# Variants of a minibinder against the ATP-cone domain of NrdR

Our target is the ATP-cone domain of the transcriptional repressor NrdR from Streptococcus pneumoniae: LVVVKKDGTREQFSRDKIFNGIIRSAQKRPVSSDEINMVVNRIEQKLRGRNENEIQSEDIGSLVMEELAELDEITYVRFASVYRSFKDVSE

Our starting design is a 78-residue minibinder: SNIIFTLRFTFEYKGTTYIVKVLLDEDGILTLRVLDKDENLLFEKKISKDVLDEALDGAETVKEAAVNLAIRFYFEGQ

Here is the predicted structure of the unmutated complex.
């Protein structure tokens, strides 16, 4: 599964990048690593279920924000505030 | 710049109803707005991510954090 970034560059999909991005936003929040793993599992399943070999990096960020809005509102706001930076780091 | 998310809450301060907004645009710029009950803009200020993070750390809800920013920057003039 390949991620196409906004500038057209490509990289392999990485669960660890998504997990670590969420962990940073969830600092000091009552959100367990198990809950974050389940979020990442759902995102991966949604992306792989599209039956596409390539996905846009913007779609990953949007899926993360959808999941975090239900998980913890403060984590959601922190993640959204760095969403642009998260995409840049994935390069 | 396009707005990628908005926080919007009504609150009371000294018996009057206001609206606080925190907007994030696609360039990563955070903007605090305070409006009156009729949605007239009373105050606008760009804030840093550190300022937002400090407000979130000091609050139990996103609404509380946003209201505390409105009090700090508009009503108390910090």

The site centres on a helical stretch of the target that presents Glu73, Ile74, Val77, Arg78, Ala80, Ser81 and Val82. Nearby are two target loops, Gln27 to Arg29 and Arg84 to Glu91. At the start, binder Phe5, Leu7, Leu56 and Val62 gather around target Val77, binder Leu24 and Lys49 rest against target Ser81, and binder Asp53 and Asp57 form salt bridges with target Arg78.

Every structure and every change in binding here is computed rather than measured. We compare each mutant with the parent sequence, meaning the best design up to that point.

1. Following K49R+L52F, the binder is predicted to bind slightly more strongly. Both mutations sit in its first helix. Lys49 leans on target Ser81 and Val82, whereas arginine hydrogen-bonds to the side chain and backbone of Ser81, despite approaching the like charge of target Arg84. Binder Leu52 hardly reaches target Val77 and Ser81, and the larger phenylalanine settles against both. Either mutation could account for the gain, and this mutant becomes the parent sequence.

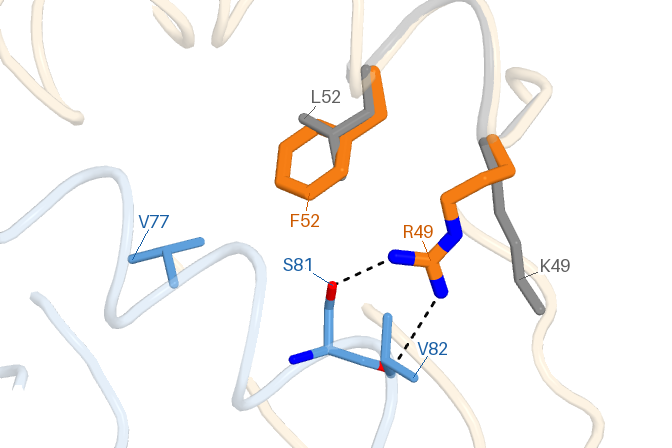
K49R+L52F beside target Val77, Ser81 and Val82, with the old binder laid onto the new pose, old side chains in gray, new ones in orange and target residues in blue. Throughout, dashed lines are the polar contacts of just the one model drawn; only those that persist from model to model count as bonds in the text.

2. When I4V+F5N+E60K is introduced, predicted binding probably declines. In the binder's first strand, the shorter Val4 loses the packing that isoleucine has with target Arg84. Binder Asn5 gives up the ring's contact with target Ser81, but hydrogen-bonds to the Ala80 backbone and touches Val89. Binder loop position 60 stays marginal. With gains and losses mixed, the contacts single out no cause, and we keep the parent sequence.

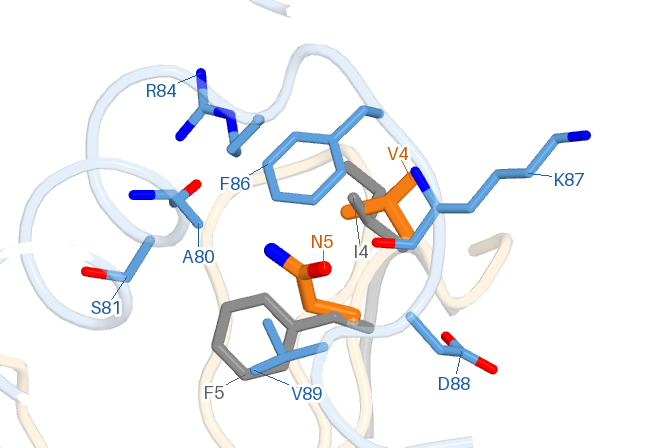
I4V+F5N with target residues including Ala80, Ser81, Arg84 and Val89.

3. For L24Q+E60K, the predicted affinity is essentially unaltered. Leu24, in the binder's second strand, simply lies against target Ser81, while glutamine adds hydrogen bonds to that serine's side chain and backbone. Meanwhile binder Arg49 loses its bond to the same backbone and binder Phe5 leaves the serine, so the changes may cancel. Binder Lys60 remains peripheral. We set this mutant aside.

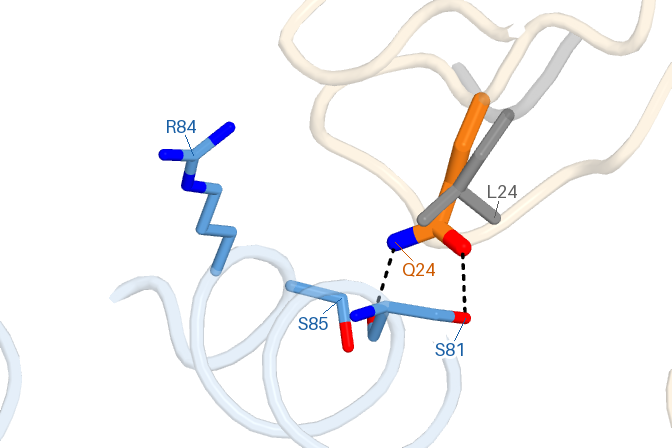
L24Q with target Ser81, Arg84 and Ser85.

4. The mutation is E60W, and the modelled hold on the target is neither tighter nor looser. Like the glutamate, tryptophan in this binder loop only grazes target Arg29, Glu73 and Ile74. A large ring presumably offers little unless it has a surface to bury against. The parent sequence stays.

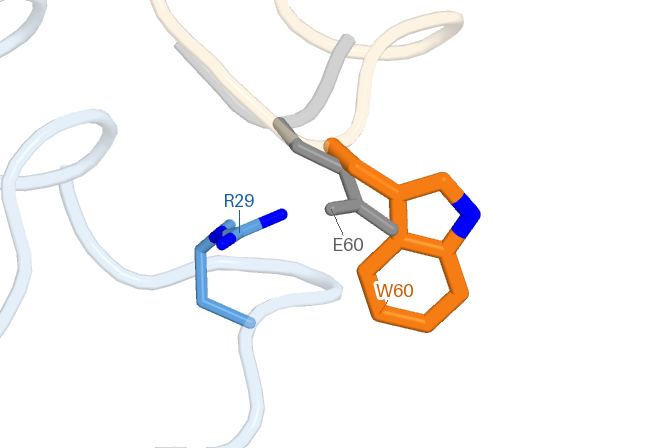
E60W with target Arg29.

5. Following T10R+L24Q+L30F, the binder is expected to bind more strongly. In its third strand, Leu30 has no lasting contact with the target, but phenylalanine reaches target Ser81. Binder Gln24 keeps the leucine's packing on that serine and adds a hydrogen bond to its backbone, while binder position 10, in the first strand, stays out of contact. Since L24Q brings no gain in mutant 3, Phe30 is a plausible contributor, though it is not tested alone. All three mutations enter the parent sequence.

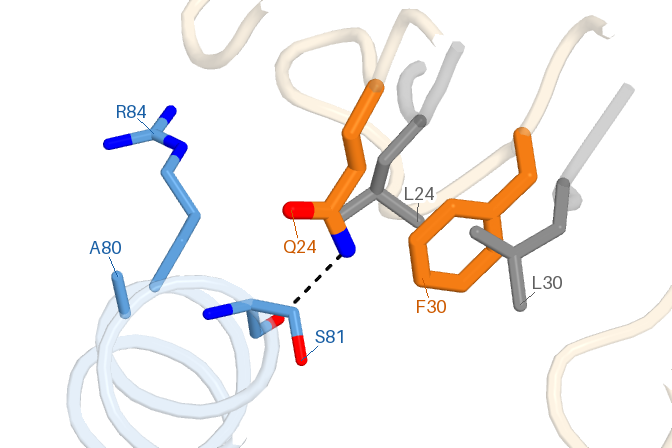
L24Q+L30F with target Ala80, Ser81 and Arg84.

6. When we introduce Q24T+F52W+L56V, computed binding declines sharply. In the parent, binder Gln24 bonds to target Ser81, binder Phe52 covers target Val77, and binder Leu56, also in the first helix, spans target Ile74, Val77 and Arg78. The mutant cannot be placed reliably, so we have no new contacts to read. Shortening two side chains while enlarging another may spoil the fit. None is kept.

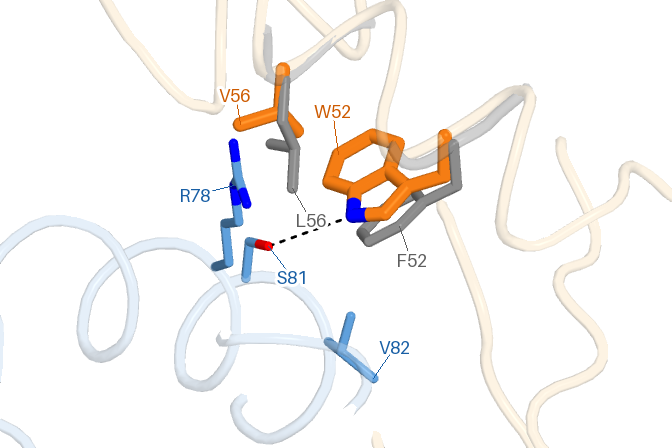
F52W+L56V with target Arg78, Ser81 and Val82, the old binder overlaid on the new pose.

7. For F5N, the predicted affinity is slightly improved. Binder Phe5 lies on target Val77 and Ala80. Asparagine instead meets Ser85 and Phe86 in the target loop and hydrogen-bonds to the Phe86 backbone, so a small amide seems to suit this edge. Binder Leu7 also gains target Phe86, and the backbone of binder Ala59 bonds to target Arg29. The probable decline in mutant 2 may therefore reflect its other mutations or its different parent. F5N joins the parent sequence.

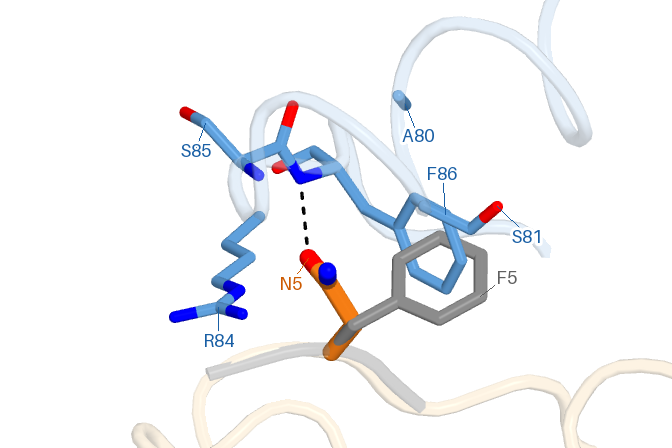
F5N with target Ala80, Ser81, Arg84, Ser85 and Phe86, the old binder overlaid on the new pose.

8. With D27E, the computed grip on the target is about the same. Asp27, in a binder loop, makes no steady contact, while Glu27 hydrogen-bonds through its backbone to target Arg84. Binder Thr6 gains a bond to target Asp88, and binder Asn5 leaves target Ser85. Extra bonds at the rim may do little more than replace bonds to water. We retain Asp27.

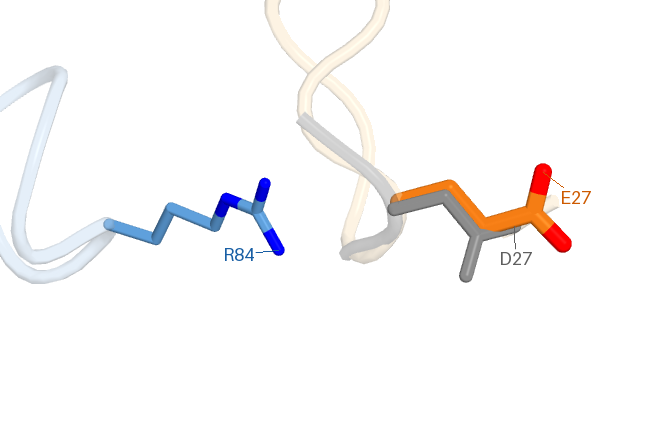
D27E with target Arg84.

9. Following R8F+F9T+Q24H, the binder is predicted to bind far more weakly. In the parent's first strand, Arg8 pairs backbone to backbone with target Val89, and Phe9 lies along target Val89, Ser90 and Glu91. Binder Gln24 bonds to target Ser81. No dependable arrangement emerges for the mutant. Losing the Phe9 ring could loosen the strand from the target loop, but we cannot separate the three mutations, and we drop them all.

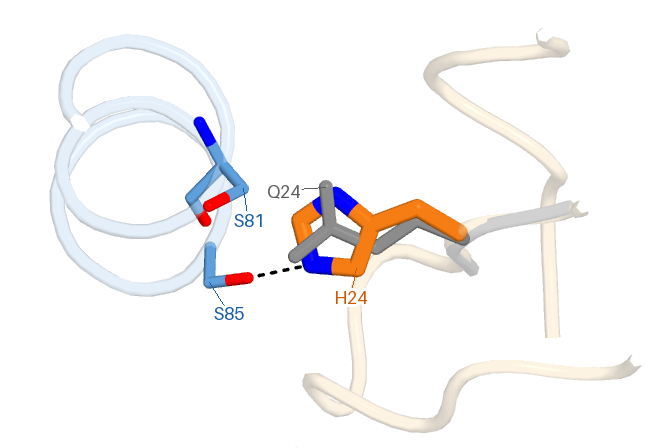
Q24H with target Ser81 and Ser85, the old binder overlaid on the new pose.

10. When D57W+T61L enters the parent sequence, modelled binding falls steeply. Asp57, in the binder's first helix, forms salt bridges with target Lys28 and Arg78. Tryptophan still touches Arg78 but has no charge to offer. Binder loop position 61 is marginal before and after, so the lost charge pairing is the likelier cause, although binder Leu7 and Gln24 also lose packing. The parent sequence stands.

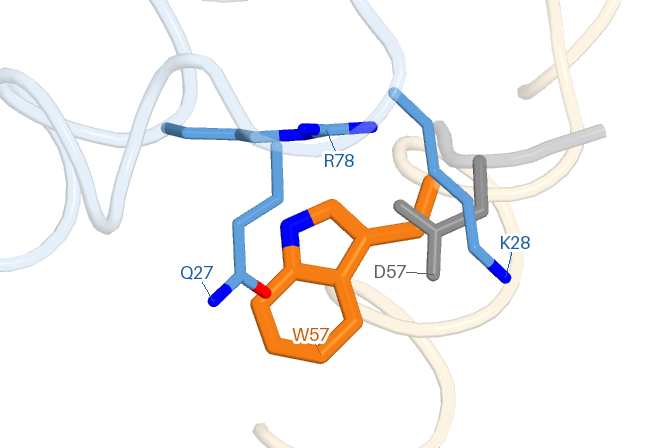
D57W with target Gln27, Lys28 and Arg78.

11. For N5I+G28Y+V62N, the predicted affinity is severely compromised. Binder Ile5 touches target Ala80, Ser81 and Phe86 but lacks the asparagine's hydrogen bond. Tyr28, in the binder's third strand, reaches target Val82 and Arg84, which glycine does not. In the binder's second helix, Asn62 keeps the valine's contacts with target Glu73 and Val77, adds a bond to the Glu73 backbone, and trades Ile74 for Val89. Placing an amide on a hydrophobic patch may cost more than these new contacts return. We keep none of the three.

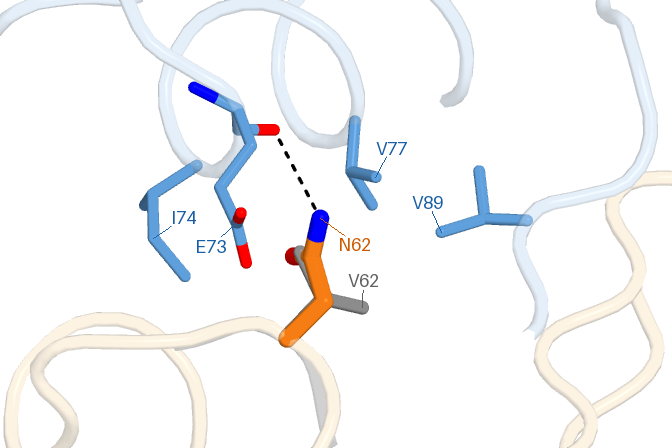
V62N with target Glu73, Ile74, Val77 and Val89.

12. The mutations are K46V+R49E+E60K, and the expected hold is much looser. Binder position 46, in the fourth strand, stays clear of the target, and position 60 only brushes it. Binder Glu49 loses the arginine's hydrogen bonds to target Ser81 and scarcely reaches Val82, while binder Leu7 leaves target Val77. A negative charge may be unwelcome here, or K46V may disturb the binder itself. The parent sequence is unchanged.

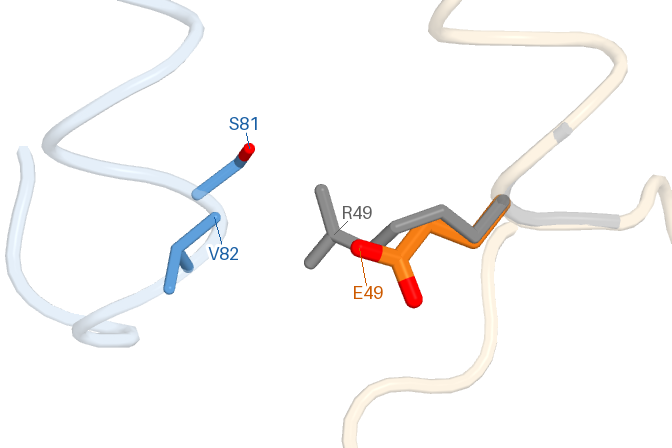
R49E with target Ser81 and Val82.

13. Following K14E+R49Q, the binder is modelled as binding about as strongly as before. Binder loop position 14 has no steady contact either way. Binder Gln49 keeps a hydrogen bond to target Ser81, without the arginine's packing or its bond to the backbone. Binder Asn5 shifts from target Ser85 and Phe86 to Ala80. A positive charge at position 49 thus appears dispensable, though we stay with the parent sequence.

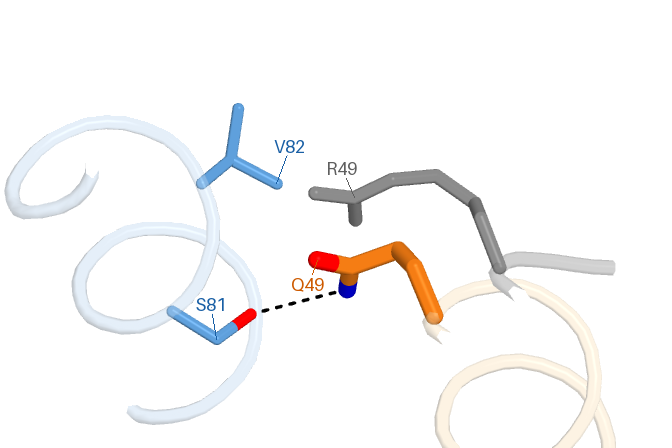
R49Q with target Ser81 and Val82.

14. When F9Q+L56K+E60K is introduced, predicted binding drops greatly. The complex is too uncertain to give new contacts. Glutamine removes the binder ring that lies along target Val89 to Glu91. Lysine replaces binder Leu56, which would put a positive charge beside hydrophobic target Ile74 and Val77 and positive Arg78. Either looks more damaging than the mutation at peripheral position 60. We discard this mutant.

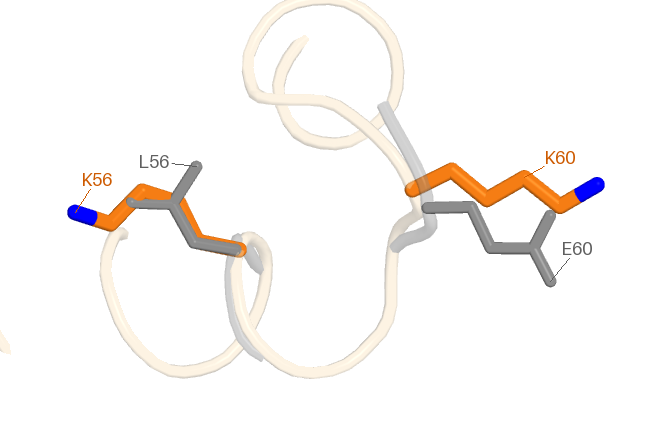
L56K+E60K with the old binder overlaid on the new pose and no target residue near enough to draw.

15. For R49K, the computed affinity is about unaltered. Binder Lys49 gives up the hydrogen bonds to target Ser81 and only skims Val82, much as glutamate does. Those lost bonds alone therefore seem unable to explain mutant 12. The result also suggests that Phe52 matters in mutant 1, although the background differs. Arg49 stays.

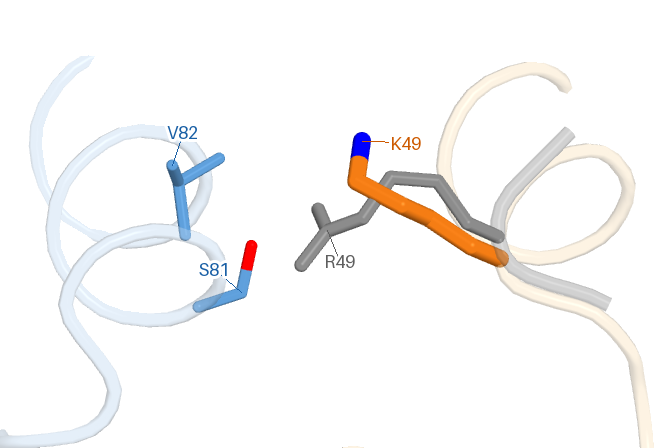
R49K with target Ser81 and Val82.

16. With K63Y, the predicted hold is neither tighter nor looser. Lys63, in the binder's second helix, forms a salt bridge with target Glu91, and tyrosine keeps only the packing. Binder Asn5 gains bonds to the target loop's backbone, while binder Leu7 and Phe9 lose some contact with that loop. These shifts may balance, and we retain Lys63.

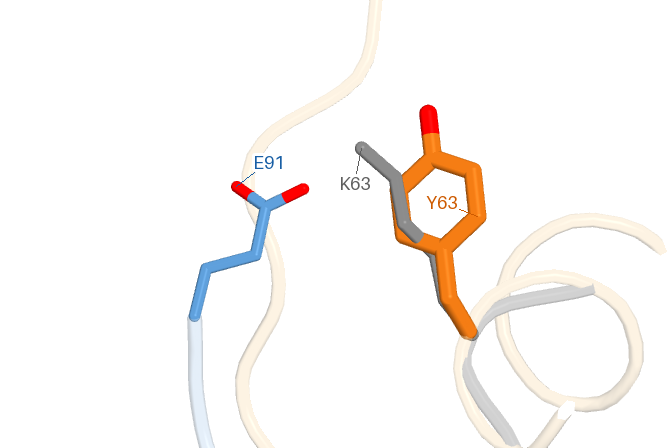
K63Y with target Glu91.

17. Following K63R, the binder is expected to bind about as strongly as before. Arginine preserves the charge yet loses steady contact with target Glu91, which suggests that this salt bridge contributes little. Binder Asn5 again moves to the backbone of target Ala80 at no apparent cost. The parent sequence stays.

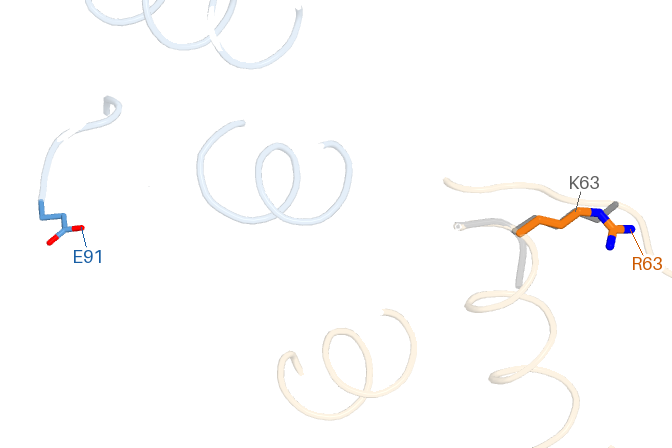
K63R with target Glu91.

18. When we introduce N5L+T6V+F30Q, modelled binding declines steeply. The binder shifts on the target. Its Leu5 loses the asparagine's contacts with target Ser85 and Phe86, and its position 6 moves from grazing target Phe86 and Val89 to grazing Val77 and Ser81. Binder Gln30 hardly meets target Ser81, where phenylalanine packs, and binder Leu7 loses target Val77, Phe86 and Val89. The sheet appears to lose its seating, though no one mutation can be blamed. None is carried forward.

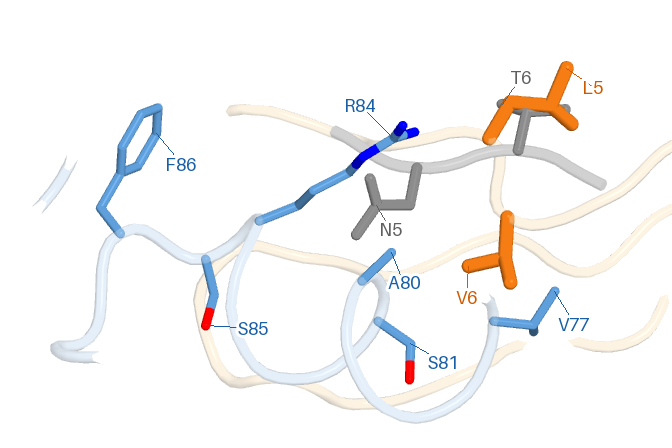
N5L+T6V with target Val77, Ala80, Ser81, Arg84, Ser85 and Phe86.

The best design overall is mutant 7, which carries F5N+T10R+L24Q+L30F+K49R+L52F relative to the start. It is predicted to bind far better than the starting design, with moderate confidence in its interface.

Its sequence is: SNIINTLRFRFEYKGTTYIVKVLQDEDGIFTLRVLDKDENLLFEKKISRDVFDEALDGAETVKEAAVNLAIRFYFEGQ

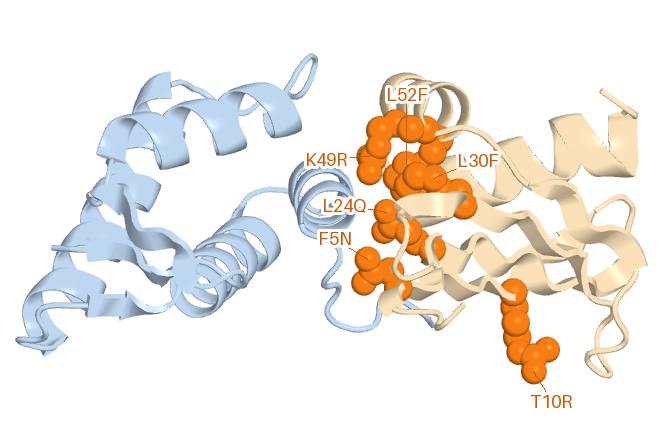
The final complex, with the target in pale blue, the binder in pale orange and side chains that differ from the start as orange spheres.

So what does this target want from a binder? The predictions favor hydrophobic cover over target Ile74 and Val77, supplied by binder Leu7, Phe52, Leu56 and Val62. Beside it they favor acidic side chains, with binder Asp53 and Asp57 facing target Arg78 and Asp57 also reaching Lys28. Around target Ser81, they favor binder Phe30 together with Gln24. Along the target loop from Ser85 to Glu91, the favored binder strand offers a small amide at position 5, backbone pairing at 8 and an aromatic ring at 9.

Binder position 49 accepts arginine, lysine or glutamine, and the substitutions tested alone at 27, 60 and 63 make little predicted difference. The warnings are less certain, because every large loss involves several mutations. With that caution, the predictions argue against a shorter or charged side chain at binder position 56, polar ones at 9, 30 or 62, an acid at 49, and giving up the acid at 57.